Substitutions in a minibinder against a VanZ-like domain-containing protein

A glutamate set among aromatic and aliphatic side chains was the most distinctive residue of the site on this target, a VanZ-like domain-containing protein from an Acidobacteriota bacterium. Every structure and binding outcome described here was computed, not measured.

Target sequence: MSLRSAVRYWLPPILWAGFIFAASTNAFSSVHTAPWMARILMAIFGHSLPQSQFETVHFSIRKLGHLTEYGILGALFFRAFRGDEKRRWDWRWSVSAVILAAIYAATDEWHQSFVPSREPSAWDALIDTIGAAFAQVLFFRR

Starting binder, 65 residues: MSLPTLYIQIMQDLYEIGALFLVLQAVKDDPEKAKKVEKKIKKKEKELKKKVKEFVKQFKEIIDQ

That glutamate, target E69, accepted a hydrogen bond from binder Y7. Further along the binder's first helix, Y15 hydrogen-bonded to target H58, and L22 lay against target F54 and V57. The second helix brought F55 and F59 to target I72 and ended near target R8 and R79. Each variant was made from, and compared with, the best design so far, called the reference. Substitutions always refer to the binder.

1. L22Y+I62V was predicted to bind more weakly than the reference, here the starting design. Binder L22 had nestled among target L49, Q53, F54 and V57, while the backbone of I62, late in the second helix, hydrogen-bonded to target R79. The variant could not be placed reliably. Tyrosine may have been too bulky for the leucine's seat, but neither substitution was tested alone.

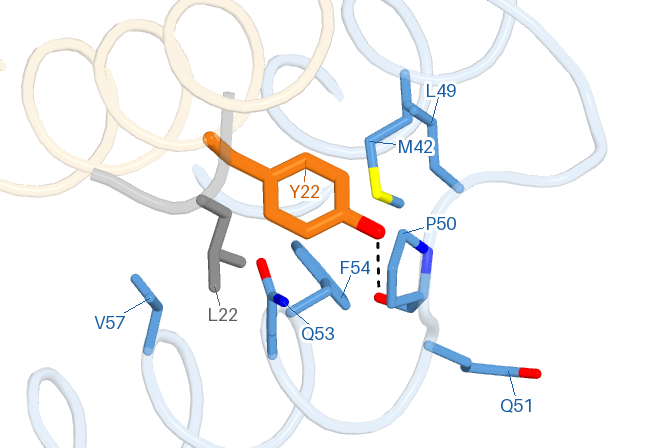
Binder L22Y near target L49, Q53, F54 and V57, with the old side chain gray, the new one orange and target residues blue. Here and below, any dashes link polar atoms that lie close in one sampled model; a bond that most other predictions lack is treated as absent in the text.

2. Carrying A26G+I62V, the binder was expected to be far weaker than the reference. Binder A26 had only grazed target H47, and I62 had met target R79 through its backbone. No dependable pose emerged. Glycine and valine both favor helices less than the residues they replaced, so the cost may have lain in the binder's own fold.

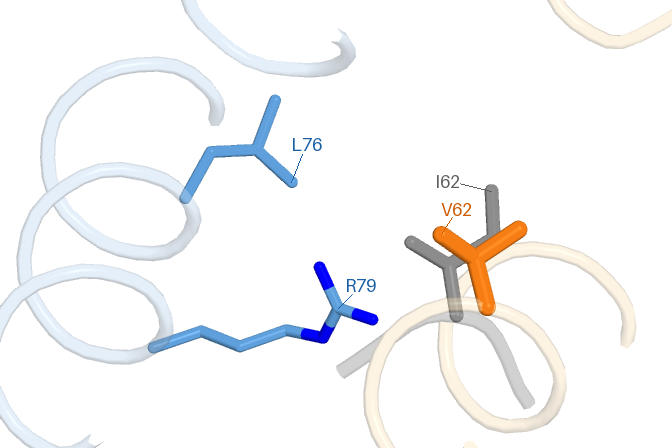
Binder I62V beside target L76 and R79, with the variant laid onto the reference pose.

3. K49D+I63A yielded a far looser binder in the predictions. In the second helix, K49 had no lasting contact with the target, whereas I63 rested on target F139. Alanine would offer that ring much less hydrophobic surface, although the variant's placement was too uncertain to show this, and the charge reversal could also have contributed.

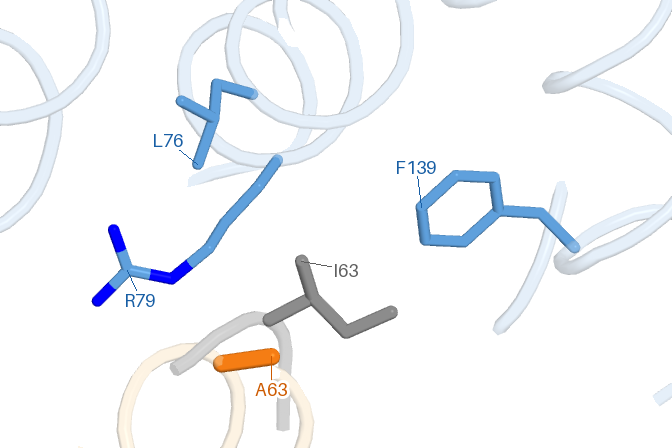
Binder I63A near target L76, R79 and F139, with the variant laid onto the reference pose.

4. As a variant of the reference, L14Y+Y15Q was modelled as a weaker binder. Both original residues had leaned on target I61 from the middle of the first helix, and Y15 had also touched target T33 and hydrogen-bonded to target H58. No trustworthy pose was found. Losing the ring at position 15 was one plausible cause, and crowding at position 14 another.

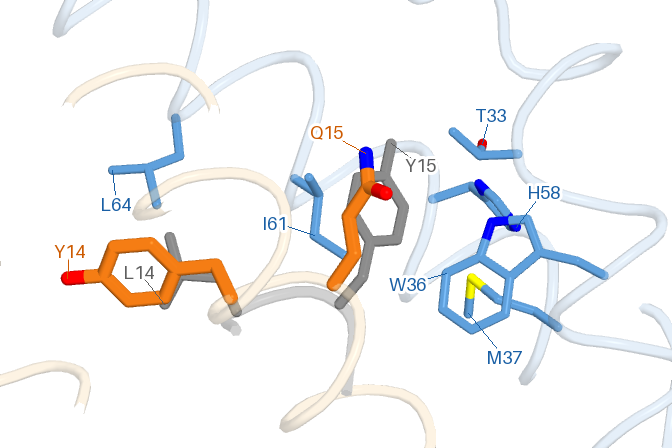
Binder L14Y+Y15Q among target T33, H58, I61 and L64.

5. With A26Q+I63L, the predicted interaction was reinforced. Binder Q26 merely brushed target P50, much as alanine had brushed target H47. L63 kept the contact with target F139 and also reached target A75 and R79. Leucine branches further from the backbone than isoleucine and suits a helix better, which may explain the wider contact, though its share of the gain was not isolated. Both substitutions were carried forward.

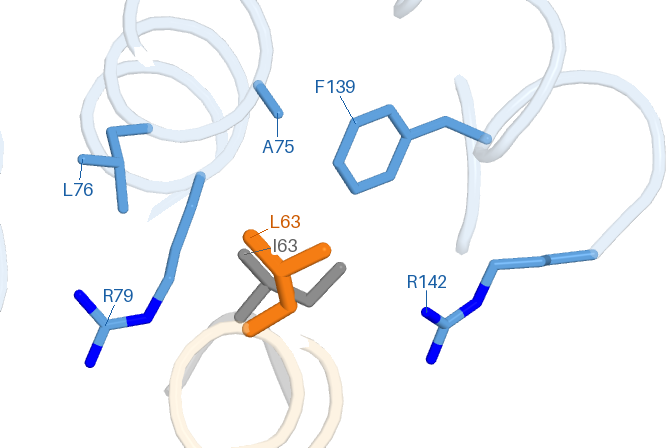
Binder I63L with target A75, L76, R79 and F139.

6. In the computations, Q12F+F59A was predicted to weaken binding. Binder F59 had covered a hydrophobic patch formed by target I72, A75 and L76, and alanine held no steady contact. The binder adopted a different pose, in which position 12, formerly against target W36, met target W16 and I72. Removal of an anchor, addition of a competing ring, or both could have driven the shift.

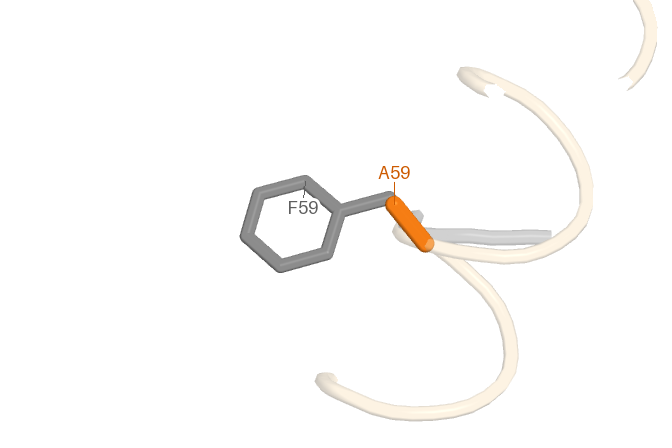
Binder F59A, with the old binder laid onto the new pose and no target residue close enough to draw.

7. Y7F+L22I was predicted to bind far more weakly than the reference. Binder Y7 had set its ring against target W16 and F19 while hydrogen-bonding to target E69 and the backbone of G65. Phenylalanine lacks the hydroxyl for those bonds, a likely cost. However, isoleucine also reshaped the side chain facing target F54 and V57, and the variant gave no reliable pose to inspect.

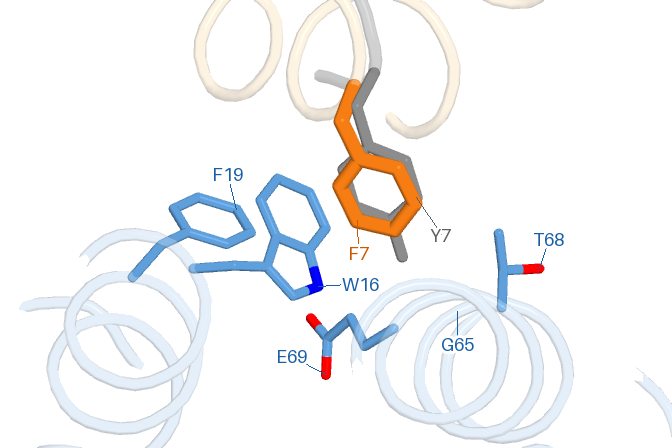
Binder Y7F beside target W16, F19, G65, T68 and E69.

8. Carrying K40M+Q65N, the binder was expected to be stronger than the reference. The contacts did not explain why. Position 40, in the second helix, had no persistent target partner before or after, and the terminal N65 kept the backbone hydrogen bond that Q65 had made to target R8. The variant became the reference, with both substitutions retained.

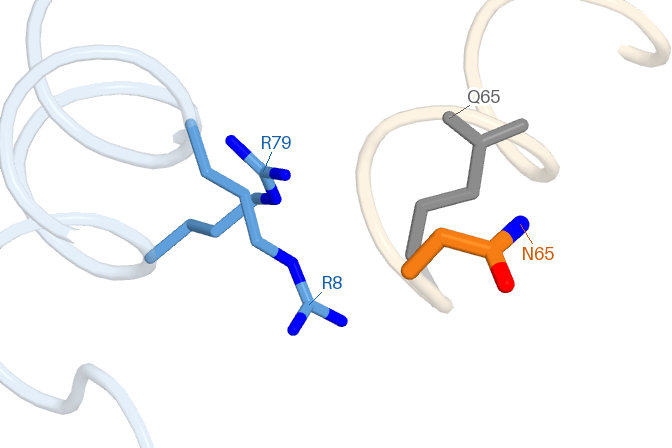
Binder Q65N near target R8 and R79.

9. A19K+F59L yielded a looser binder in the models. Binder L59 still reached target I72 but no longer A75 or L76, suggesting that leucine was too small to span the patch. K19 pressed on target F54, which alanine had only skimmed. Nearby contacts also shifted, with binder Y15 trading target I61 for V57, so either helix could have been responsible.

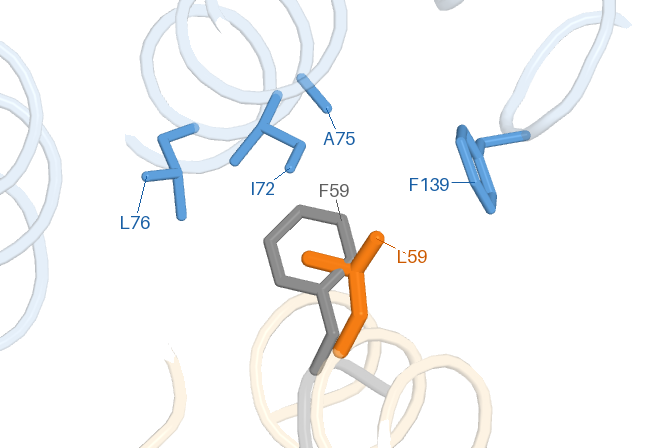
Binder F59L with target I72, A75, L76 and F139.

10. As a variant of the reference, Y15A+L20K was computed to be a weaker binder. Binder A15 touched target V31 and A34 but gave up the tyrosine's packing against target H58 and I61, along with its hydrogen bond to H58. K20 found target L41, where leucine had had no steady partner. That new contact apparently did not make up for the missing ring.

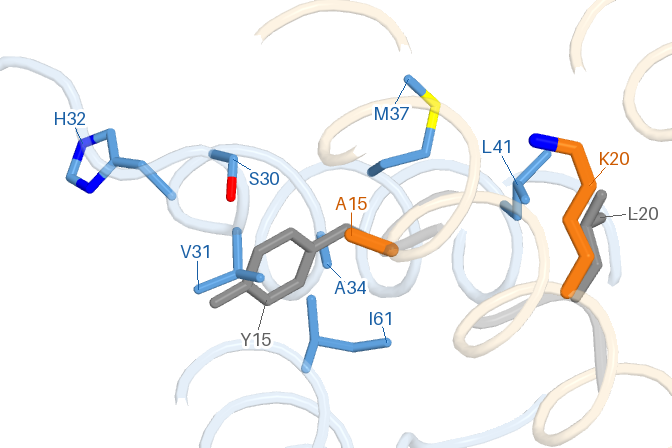
Binder Y15A+L20K among target V31, A34, L41 and I61.

11. With F59I+I62Q, the predicted interaction was severely undermined. Binder F59 had spanned target I72, A75 and L76, and I62 had both lain against target R79 and bonded to it through the backbone. The variant found no convincing placement. A smaller, branched residue at 59 and a polar one at 62 probably eroded the second helix's hydrophobic face.

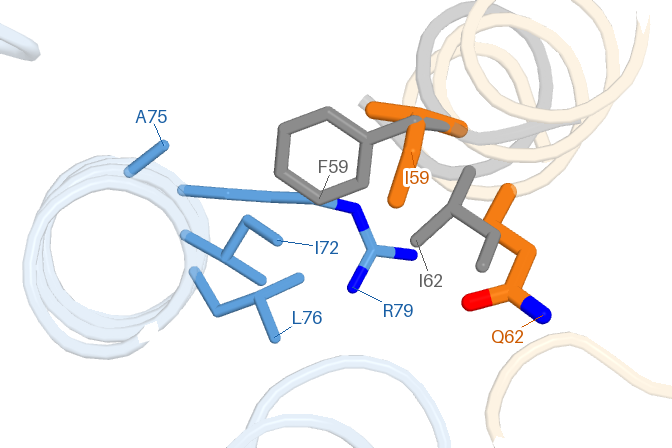
Binder F59I+I62Q near target I72, A75, L76 and R79, with the variant laid onto the reference pose.

12. In the computations, E16L+G18R was predicted to weaken binding greatly. Neither first-helix position had made much contact: E16 lightly touched target A34 and M37, and G18 just reached target V57. With no reliable pose, the cause remained open. Glycine may have allowed a close approach to the target that a long, charged arginine prevented.

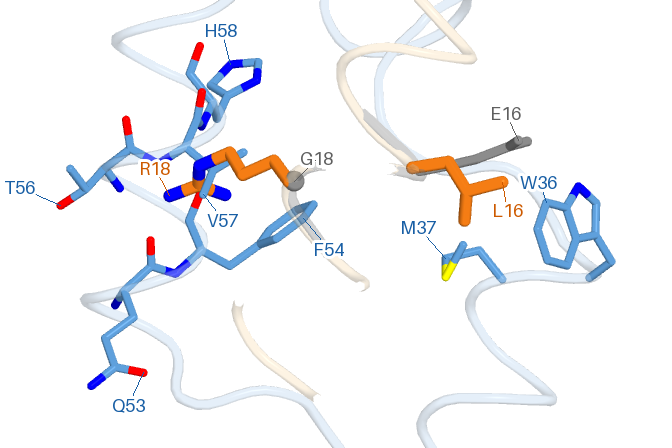
Binder E16L+G18R near target W36, M37, F54 and V57, with the variant laid onto the reference pose.

13. Y15H+D29G was predicted to bind more tightly than the reference. Binder H15 preserved the hydrogen bond to target H58 and the contact with I61, and met target T33 and F54 in place of V31. Binder I8, L14 and E16 gained contacts with target H32, I61 and P35, respectively. The smaller polar ring may have let the helix settle more snugly, although G29, which had no steady target contact, could have helped the binder's loop turn. Both substitutions were carried forward.

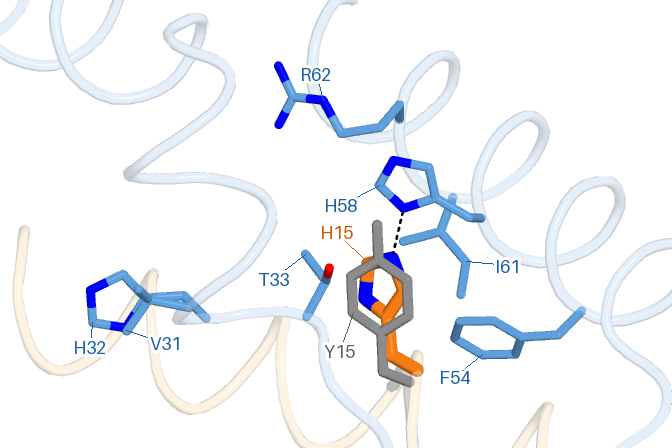
Binder Y15H among target V31, T33, F54, H58 and I61.

14. Carrying I8R+F55Q, the binder was expected to be far weaker than the reference. Binder I8 had fitted among the rings of target F19, F28 and H32, of which arginine kept only F19. Q55 scarcely reached target I72, where phenylalanine had rested. Both substitutions put polar groups against largely nonpolar surface, a likely reason for the decline despite new contacts elsewhere.

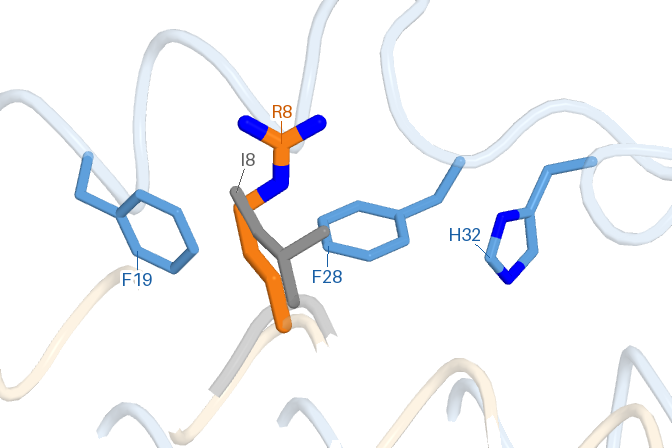
Binder I8R beside target F19, F28 and H32.

15. Y7E+G18Q yielded a far looser binder in the predictions. No dependable pose remained. Glutamate removed the ring that had met target W16 and F19, and in the old pose it would have brought a negative charge toward target E69 in place of a hydrogen-bond donor. Glutamine added bulk beside target V57, as arginine had in variant 12, so both changes were suspect.

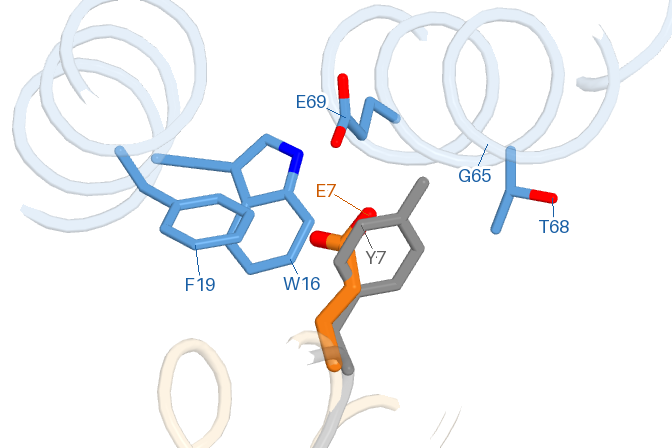
Binder Y7E with target W16, F19, G65, T68 and E69.

16. As a variant of the reference, E16V+L22Y was modelled as a much weaker binder. In this reference, binder E16 hydrogen-bonded to the backbone of target W36, M37 and A38, at the start of a helix where exposed amides suit a carboxylate. Valine made no lasting contact. Y22 kept target Q53 and V57 but lost P50 and F54, and binder H15 no longer packed against target F54 or H58. The lost helix cap and the bulkier ring could each have unseated this stretch.

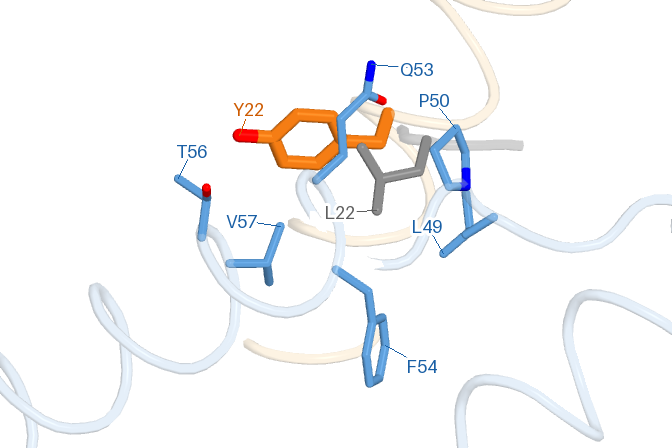
Binder L22Y near target P50, Q53, F54 and V57.

17. With K33V+F59W, the predicted interaction was essentially undisturbed. Binder V33 touched target F45, as lysine had. W59 kept target I72 and L76 and exchanged A75 for W16, suggesting that the patch could accept a larger aromatic ring. Other contacts were both gained and lost, and the reference stayed as it was.

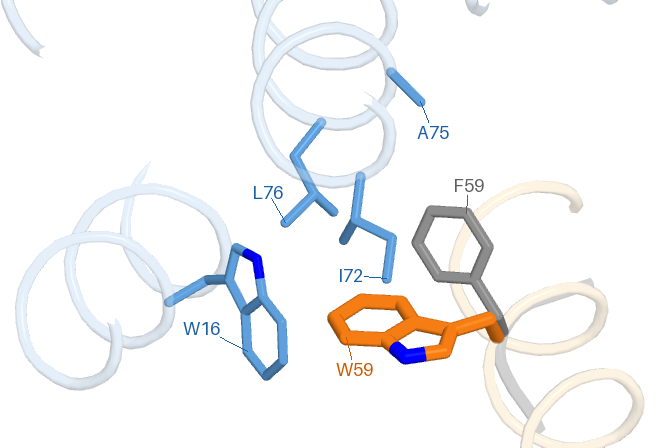
Binder F59W beside target W16, I72, A75 and L76.

18. In the computations, F59W+N65D was predicted to leave binding about unchanged. Binder W59 made the same contacts as in variant 17. D65 formed salt bridges with target R8 and R79, and its backbone hydrogen bond moved from R8 to R79. Charge pairs at an exposed chain end often gain little over contact with water, which may have applied here. Neither substitution was kept.

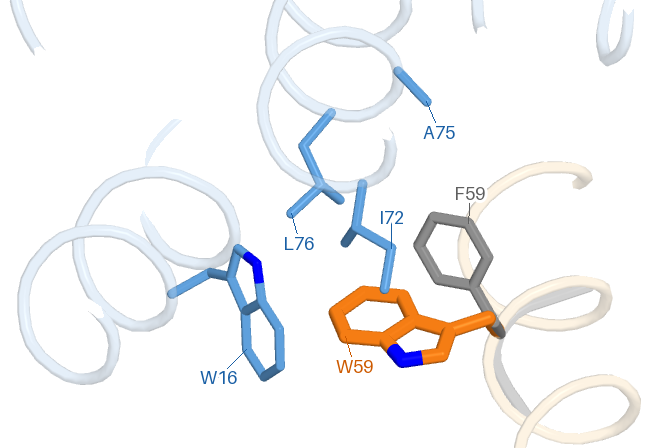
Binder F59W with target W16, I72, A75 and L76 around it.

19. H15L+K44M was predicted to bind more weakly than the reference. Binder L15 still lay against target F54, H58 and I61, but lost target T33 and the hydrogen bond to H58. Binder I8 also slipped away from target F28 and H32. Position 44 touched target M37 before and after, so the loss of the polar ring seemed the likelier cause, though it was not isolated.

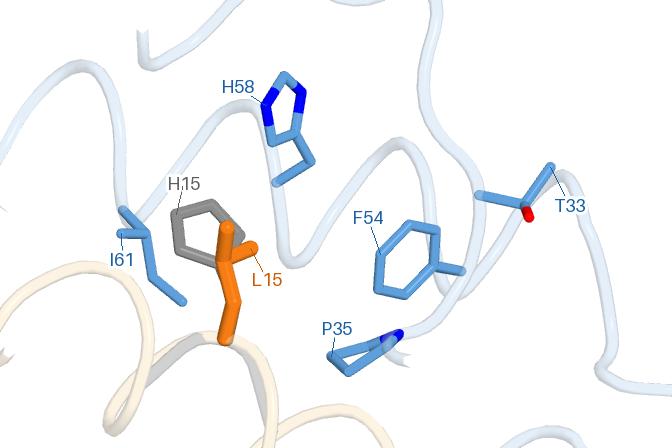
Binder H15L among target T33, P35, F54, H58 and I61.

The best design overall was variant 13, which carried Y15H+A26Q+D29G+K40M+I63L+Q65N relative to the start. It was predicted to bind far better than the starting design, and its interface was modelled with confidence.

Final sequence: MSLPTLYIQIMQDLHEIGALFLVLQQVKGDPEKAKKVEKMIKKKEKELKKKVKEFVKQFKEILDN

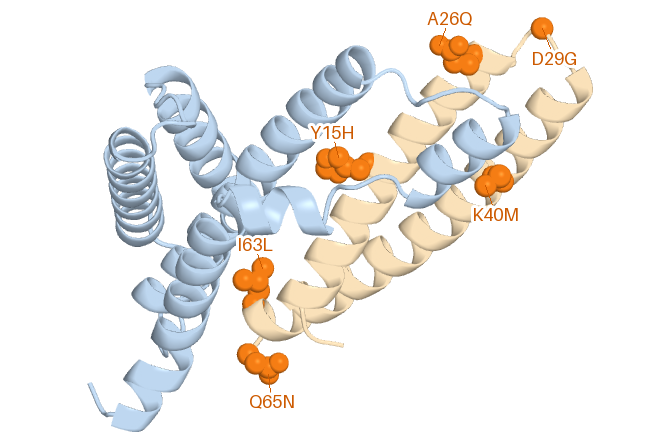
The whole final complex, with the target pale blue, the binder pale orange and the side chains that differ from the start as orange spheres.

Because substitutions always came in pairs, the preferences at single positions remained inferences. On the binder's first helix, the predictions favored polar groups with specific partners, set within hydrophobic packing. Position 7 was best served by tyrosine, with its ring against target W16 and F19 and its hydroxyl bonded to target E69 and G65. Position 15 suited a ring able to hydrogen-bond to target H58, with histidine in the best design, and E16 capped the target helix beginning at W36. Around these, the models favored aliphatic I8 against target F19 and F28, leucine at 22 against target F54 and V57, and glycine at 18.

On the second helix, the predictions favored a hydrophobic face: F55 on target I72, phenylalanine or tryptophan at 59 across target I72 and L76, isoleucine at 62 beside target R79, and leucine at 63 against target A75 and F139. Terminal salt bridges brought no evident predicted gain. The changes to avoid, on this computed evidence, were removing the hydrogen-bonding groups at binder positions 7, 15 or 16, adding bulk at 18 or 22, shrinking 59 or 63, and placing polar side chains at 8, 55 or 62.